Q: The target is the capsid protein of Beihai levi-like virus 32.

Target sequence: MSKPIAIFKLRELSSDSTLFTLPGHSVTLPNTLGIVSHLPTPRKGNPGTVKTMRNLRKTILLGAGTASERAVPIVIKTETSFPVGTTEEDRAEVLKQMASFLIEEVKNNQELAYSGYVQDKYFIEDLVITE

Starting minibinder: SEQAEIIYLYTLSLVDMEFDDPFNSEERARRALEWMIRNPGPPDPDAPVDSEEERKFRRIFIRVYRVMREKFGLSEEQILEVLREALRLAQ

Predicted starting complex, target first:
């Protein structure tokens, strides 16, 4: 059995929302994944779009054990918008494209997310990500 | 309680989503819980609100109230008790 990449402990589940906690979570230093979906509102000949927001929060202590100790949040929010009628294959392709880019940021290019990418590490040609 | 912990964390996550201002989300979650306690009973999506902040608090409360009513099966009195306990956790 392969080692899990992440463990999400289910804390709440309703018809259109979910809350997980991750290992190391505490009430004072939350590490949670919240998911909320908005069901399509059909209109005349327009079946609508499913929109899903995901909020991954990890509150950490900066300067733990020092006089400057403070809690600060790290947050990633993603929203998907899938028109009713799209295929599972097309939706999976788009999700995989975004996931591969985020993994690439971890490996090679966190400066985009953290430093605003203002130094000399810019994208200057096509980005090719292979598995 | 576990229910109050879930409600606090759920409110915090929804605040993160609604306000896009995570540095202030814990303070806003406290204010949202206070607002819910001051506005008891099922939230009315069509009722007037005084500000955009309160409009967002109402959207959050619609979801939080539904969890407490439908998932937890709480009475109105028990809902207030859970909200007060969640507010204490948010301190």
């Amino acid at each position: 059995m392969s080692k899990p990449i992440a463990i999400f402990k289910l804390r709440e589940l309703s018809s259109d929302s979910t809350l997980f906690t991750l290992p190391g979570h505490s009430v004072t230093l939350p590490n949670t994944l919240g998911i909320v979906s908005h069901l399509p509102t059909p209109r005349k000949g327009n079946p609508g779009t499913v929109k899903t927001m995901r909020n991954l929060r990890k509150t950490i202590l900066l300067g733990a054990g020092t006089a400057s100790e403070r809690a600060v949040p790290i947050v990633i929010k993603t929203e998907t918008s899938f028109p009713v009628g799209t295929t599972e294959e097309d939706r999976a392709e788009v999700l995989k494209q975004m996931a591969s880019f985020l993994i690439e940021e971890v490996k090679n290019n966190q400066e985009l997310a953290y430093s605003g990418y203002v130094q000399d590490k810019y994208f200057i040609e096509d980005l090719v990500i292979t598995e | 309680s576990e229910q109050a912990e879930i409600i606090y964390l759920y409110t915090l996550s929804l605040v993160d989503m609604e306000f896009d201002d995570p540095f202030n989300s814990e303070e806003r979650a406290r204010r949202a819980l206070e607002w819910m306690i001051r506005n008891p009973g099922p939230p009315d999506p069509d009722a007037p609100v005084d500000s955009e902040e309160e409009r967002k608090f109402r959207r959050i409360f619609i979801r939080v109230y539904r969890v407490m009513r439908e998932k937890f099966g709480l009475s109105e009195e028990q809902i207030l008790e859970v909200l007060r306990e969640a507010l204490r956790l948010a301190q």

A: All structures and binding effects here come from prediction, not laboratory measurement.

Q: In the binder's first helix, Glu2 only grazes target Arg11. Would the E2T variant be predicted to bind less well than the starting design?

A: No, about as well. Thr2 makes no lasting contact, suggesting that the glutamate contributes little here. The starting design remains the incumbent, the best so far.

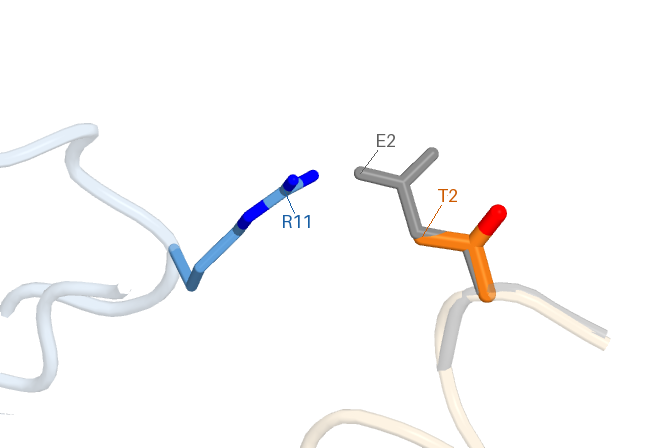
E2T beside target Arg11, with the old side chain gray, the new one orange and target residues blue. These views use one predicted model apiece and draw its polar contacts as dashes; the discussion ignores those that don't recur across predictions.

Q: Binder Tyr10, also in helix 1, rests against target Ser17 and hydrogen-bonds to it. Does Y10F strengthen the predicted hold?

A: Yes, it does, and Y10F enters the incumbent. Phe10 keeps the Ser17 contact without the hydrogen bond, while binder Arg63 gains one to target His38. The ring appears to matter more than the hydroxyl, which may be costly to strip of water.

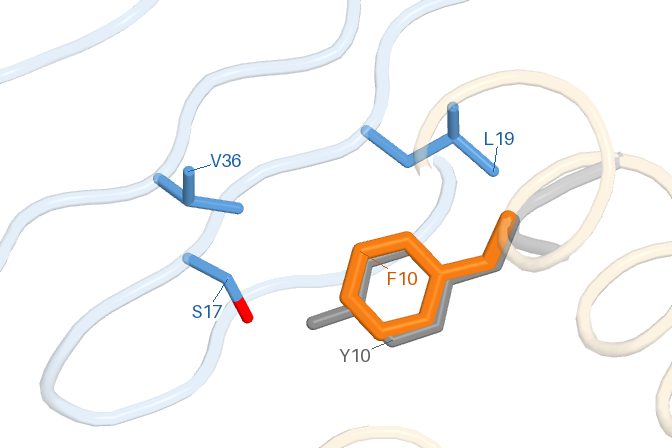
Y10F with target Ser17, Leu19 and Val36.

Q: Binder Glu2 brushes target Arg11, and Met17, in helix 1, lies against target Gly34, Val36, Met53 and Asn55. Does E2Q with M17L raise, lower or preserve predicted binding?

A: It lowers it. Gln2 still just brushes Arg11. Leu17 reaches target Lys77 but leaves Gly34 and Val36, and binder Glu5 and Arg63 lose their links to Arg11 and His38. Branched leucine may fit this surface less well than flexible methionine, though neither change is isolated.

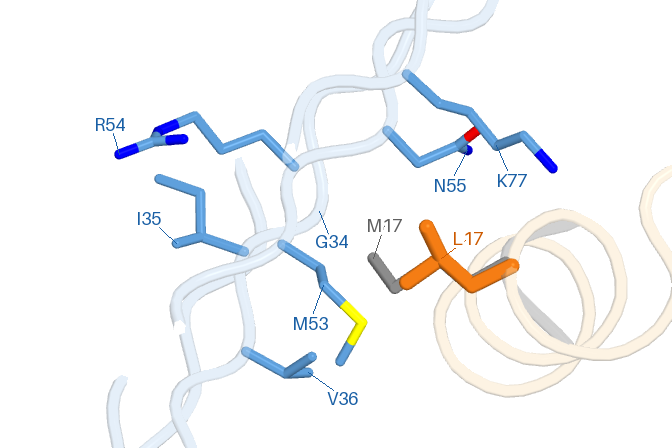
M17L with target Gly34, Val36, Met53, Asn55 and Lys77.

Q: Binder Asp16, in helix 1, forms a salt bridge with target Arg57, a hydrogen bond with Asn55 and a backbone hydrogen bond with Lys77. Does D16N weaken the modelled interaction?

A: Yes, greatly. Asn16 keeps the Lys77 bond and still touches Asn55, but the salt bridge and the Asn55 hydrogen bond disappear. Binder Ser25 and Glu26 engage Arg57 instead, without making up the loss. Since asparagine is nearly the same size, the charged carboxylate is probably what counts.

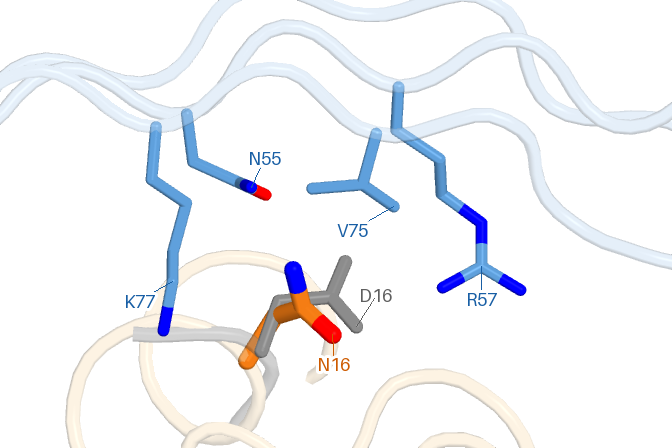
D16N with target Asn55, Arg57, Val75 and Lys77.

Q: Binder Glu2 skims target Arg11, Ile6 in the same helix leans on Arg11 and Glu12, and Phe10 meets Ser17. Would the E2Y, I6M, F10N variant be expected to bind less well than the incumbent?

A: Yes, far less well. Tyr2 hydrogen-bonds to Arg11's backbone, but Met6 leaves Glu12, and Asn10 hardly reaches Glu12 or target Leu19. Binder Glu5 and Lys71 also lose polar contacts. Removing the ring is a plausible cause, although the changes cannot be separated.

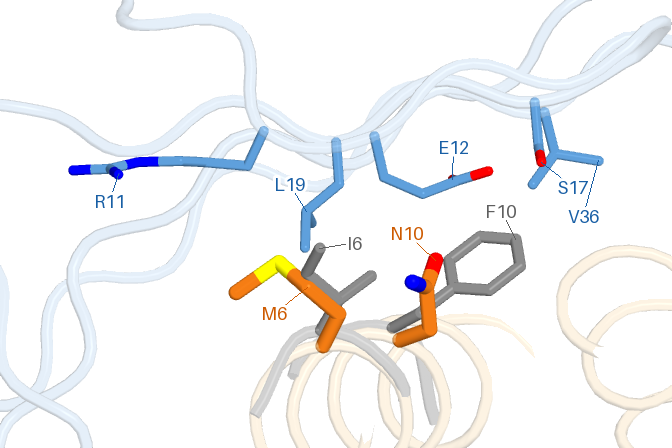
I6M and F10N with target Arg11, Glu12, Ser17, Leu19 and Val36.

Q: Binder Ile6 touches target Arg11 and Glu12, Leu14 in helix 1 grazes Val36, and Ala29 in helix 2 has no stable target contact. Do I6T, L14F and A29V strengthen the predicted hold?

A: Yes, and all three join the incumbent. Thr6 hydrogen-bonds to Arg11 while staying against Glu12, Phe14 covers target Ser17 and Val36, and Val29 remains off the interface. Binder Glu2 gains a backbone hydrogen bond with Arg11, and Phe10 reaches Glu12 and Thr18, though Pro22, Arg63 and Val67 each lose a contact. A hydroxyl beside charged residues and a larger ring over valine could both help, but the credit belongs to the set.

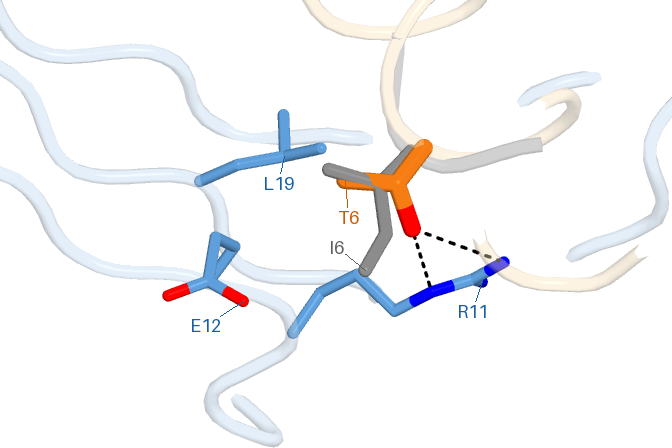
I6T with target Arg11, Glu12 and Leu19.

Q: Binder Phe10 now contacts target Glu12, Thr18 and Leu19. Pro22, in helix 2, meets target Pro73 and Val75, and Arg66, in helix 3, pairs with the target's Asp16. What do F10L, P22T and R66V do to predicted binding?

A: They lower it sharply. Leu10 keeps only Leu19, Thr22 only Val75, and Val66 loses touch with the target. Binder Asp20 also parts from Lys77. Reduced packing and lost salt bridges probably outweigh the new contacts made by binder Phe19 and Val67.

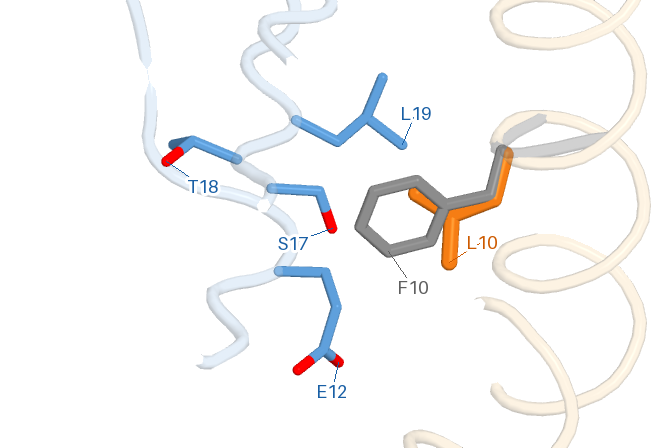
F10L with target Glu12, Ser17, Thr18 and Leu19.

Q: Binder Ser25, in helix 2, skims target Arg57. In helix 3, Arg66 pairs with target Asp16, and Val67 brushes Glu12 and Ser14. Do S25D, R66Y and V67R weaken the modelled interaction?

A: Yes, severely, and the binder can no longer be placed reliably. Tyrosine cannot replace Arg66's salt bridge, and arginine at 67 may crowd the target, but there are no trustworthy contacts to confirm either explanation.

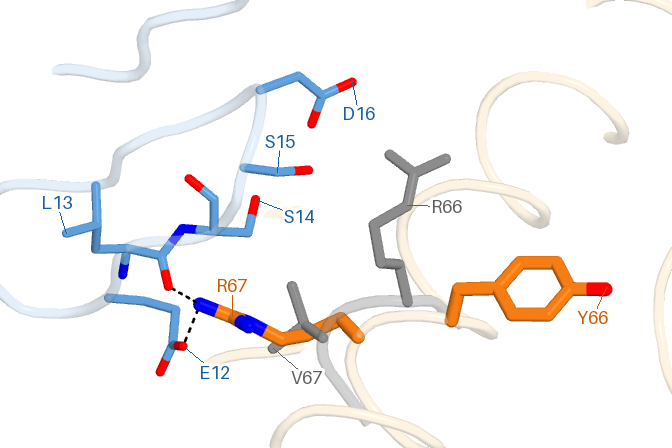
V67R and R66Y with the target stretch from Glu12 to Asp16.

Q: Binder Met17 spans target Gly34, Ile35, Val36, Met53 and Asn55, while Pro22 sits against Pro73 and Val75. Would the M17F, P22M variant be predicted to bind less well?

A: Yes, much less well. Phe17 retains only Met53, Met22 shifts to target Lys77, and binder Asp16 loses Asn55. A rigid ring may be unable to follow the surface as methionine does, though replacing the proline could also be responsible.

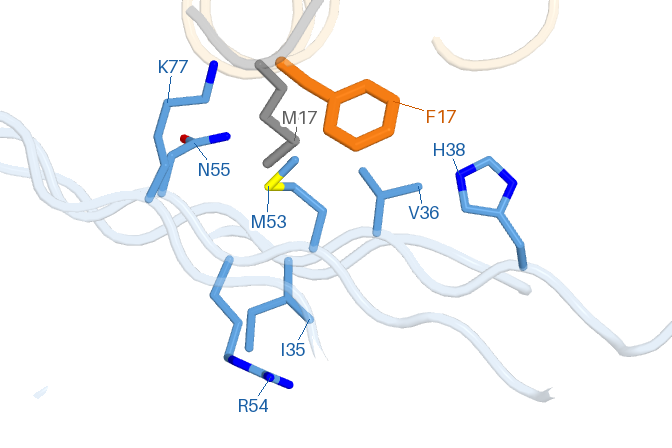
M17F with target Ile35, Val36, Met53, Asn55 and Lys77.

Q: Binder Leu9, in helix 1, touches target His25 and Pro30, and Met17 covers the patch around Val36 and Met53. Arg63, in helix 3, meets Val36 and pairs with target Asp16. Do L9A, M17F and R63K strengthen the predicted hold?

A: No, it gets far weaker, and the binder's position becomes uncertain. Lysine preserves the charge, but alanine removes hydrophobic bulk and phenylalanine may again fit poorly. Their separate effects are unknown.

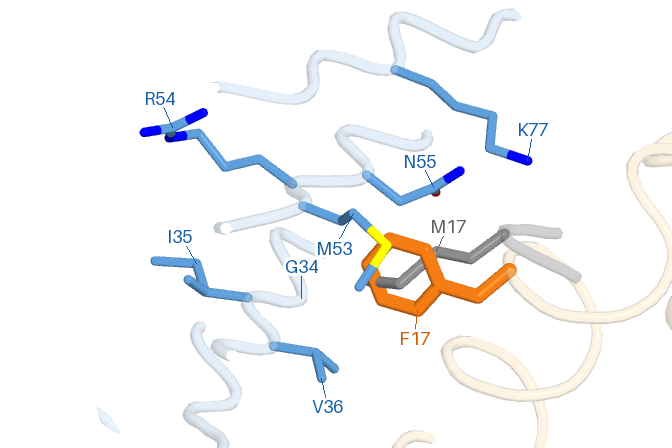
M17F with target Gly34, Val36, Met53, Asn55 and Lys77.

Q: The binder's Asp16 links target Asn55, Arg57 and Lys77. Does D16L raise, lower or preserve predicted binding?

A: It lowers it drastically, leaving no dependable model of the complex. Leucine offers neither charge nor side-chain hydrogen bonds. As with D16N, the likely problem is the missing carboxylate beside Arg57 and Asn55.

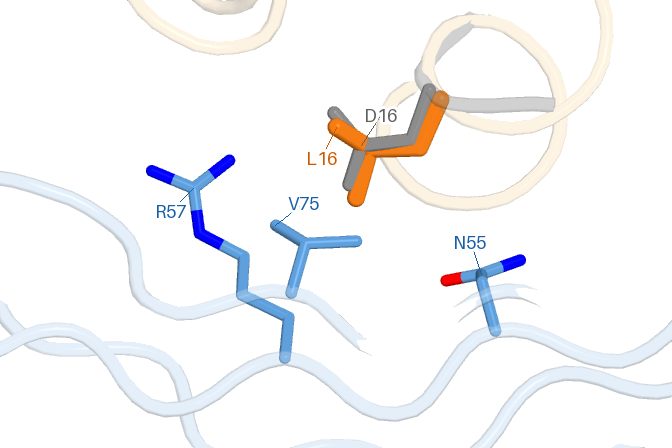
D16L with target Asn55, Arg57 and Val75.

Q: Binder Glu2 has a backbone hydrogen bond with target Arg11. Glu5, in helix 1, pairs with Arg11 and touches Val27, while binder Asp16 engages Asn55, Arg57 and Lys77. Do E2K, E5M and D16P weaken the modelled interaction?

A: Yes, heavily, and no convincing arrangement emerges. Losing Asp16 could be enough, given the earlier variants. Proline may also distort the helix, and the other changes remove negative charge near Arg11.

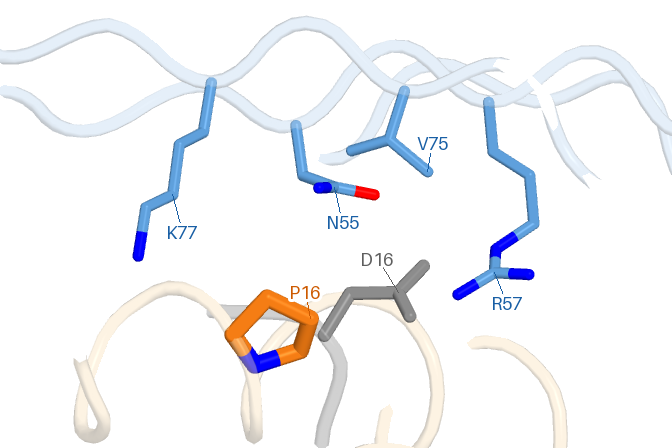
D16P with target Asn55, Arg57, Val75 and Lys77.

Q: Binder Thr6 hydrogen-bonds to target Arg11 and touches Glu12, Leu9 meets His25 and Pro30, and Arg28 in helix 2 has no regular target partner. Would the T6E, L9A, R28L variant be expected to bind less well?

A: Yes, by a wide margin. Glu6 still touches Arg11 but puts its negative charge beside Glu12. Ala9 only skims target Leu19, His25 and Thr32, and Leu28 stays off the interface. Binder Glu2 and Glu5 lose their bonds to Arg11. Repulsion and reduced packing are both plausible causes.

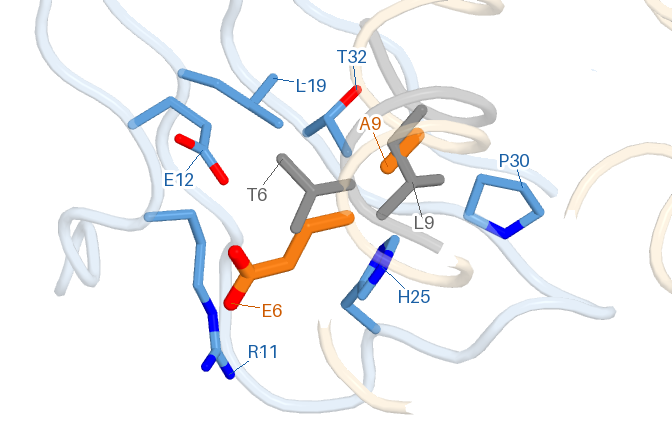
T6E and L9A with target Arg11, Glu12, Leu19, His25, Pro30 and Thr32.

Q: Binder Asn24, in helix 2, makes no lasting target contact. Lys71, in helix 3, touches target Glu12 and hydrogen-bonds to Leu13's backbone. Do N24E and K71N strengthen the predicted hold?

A: Yes, and both enter the incumbent. Asn71 keeps those contacts and adds a hydrogen bond to Glu12, perhaps because its shorter amide is well placed. Binder Phe19 gains a backbone hydrogen bond with target Lys77 as Asp20 loses its salt bridge there. Glu24 stays off the interface, but an indirect contribution cannot be excluded.

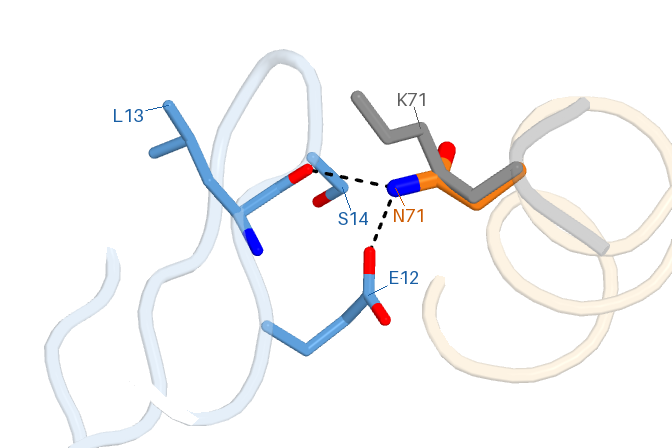
K71N with target Glu12, Leu13 and Ser14.

Q: Binder Ser13, in helix 1, hydrogen-bonds to target Asn55. Does S13A raise, lower or preserve predicted binding?

A: It lowers it. Ala13 makes only glancing contact with target Gly34 and Asn55. The change removes just a hydroxyl, so that hydrogen bond probably matters.

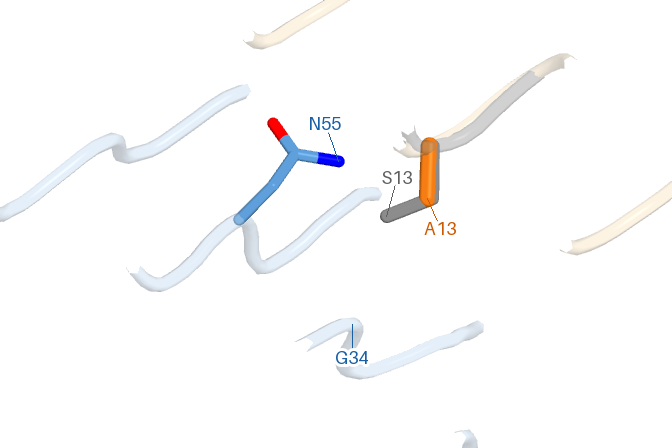
S13A with target Gly34 and Asn55.

Q: In helix 1, binder Glu5 contacts target Arg11 and Val27, Leu12 lies against Pro30 and Arg57, and Met17 covers the Val36 and Met53 patch. Do E5V, L12H and M17S weaken the modelled interaction?

A: Yes, greatly, with no reliable placement of the binder. Removing a salt bridge while making hydrophobic positions polar probably costs too much, though the individual shares are unresolved.

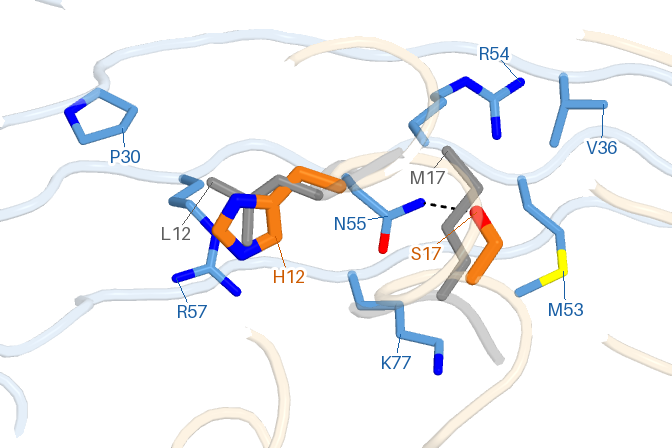
M17S and L12H with target Pro30, Val36, Met53, Asn55 and Arg57.

Q: Which design comes out best?

A: The one carrying I6T, Y10F, L14F, N24E, A29V and K71N. It is predicted to bind far better than the start, with a confidently modelled interface.

Final sequence: SEQAETIYLFTLSFVDMEFDDPFESEERVRRALEWMIRNPGPPDPDAPVDSEEERKFRRIFIRVYRVMRENFGLSEEQILEVLREALRLAQ

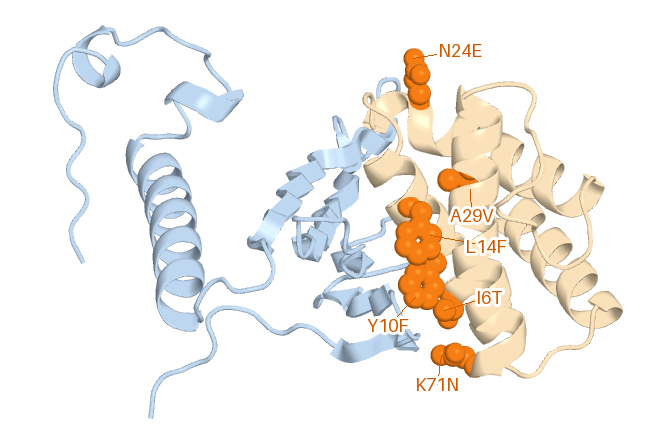
The final complex, with the target pale blue, the binder pale orange and side chains that differ from the start as orange spheres.

Q: What does this target want from a binder?

A: The predictions favor an interface carried mainly by helix 1. Single changes give the clearest evidence: aspartate at binder position 16 for target Arg57 and Asn55, a serine hydroxyl at 13 for Asn55, and phenylalanine over tyrosine at 10.

Combined changes suggest keeping flexible Met17 against target Val36 and Met53, hydrophobic Leu9 and Leu12 around Pro30, Phe14 over Val36, and Pro22 against Pro73 and Val75. They also favor binder Glu5 and Thr6 beside target Arg11, Arg63 and Arg66 facing the target's Asp16, and Asn71 beside Glu12.

The predictions argue against neutralizing binder position 16 or dropping the hydroxyl at 13 and, less certainly, against replacing Met17, shrinking 9 or 10, or placing an acid at 6 beside target Glu12.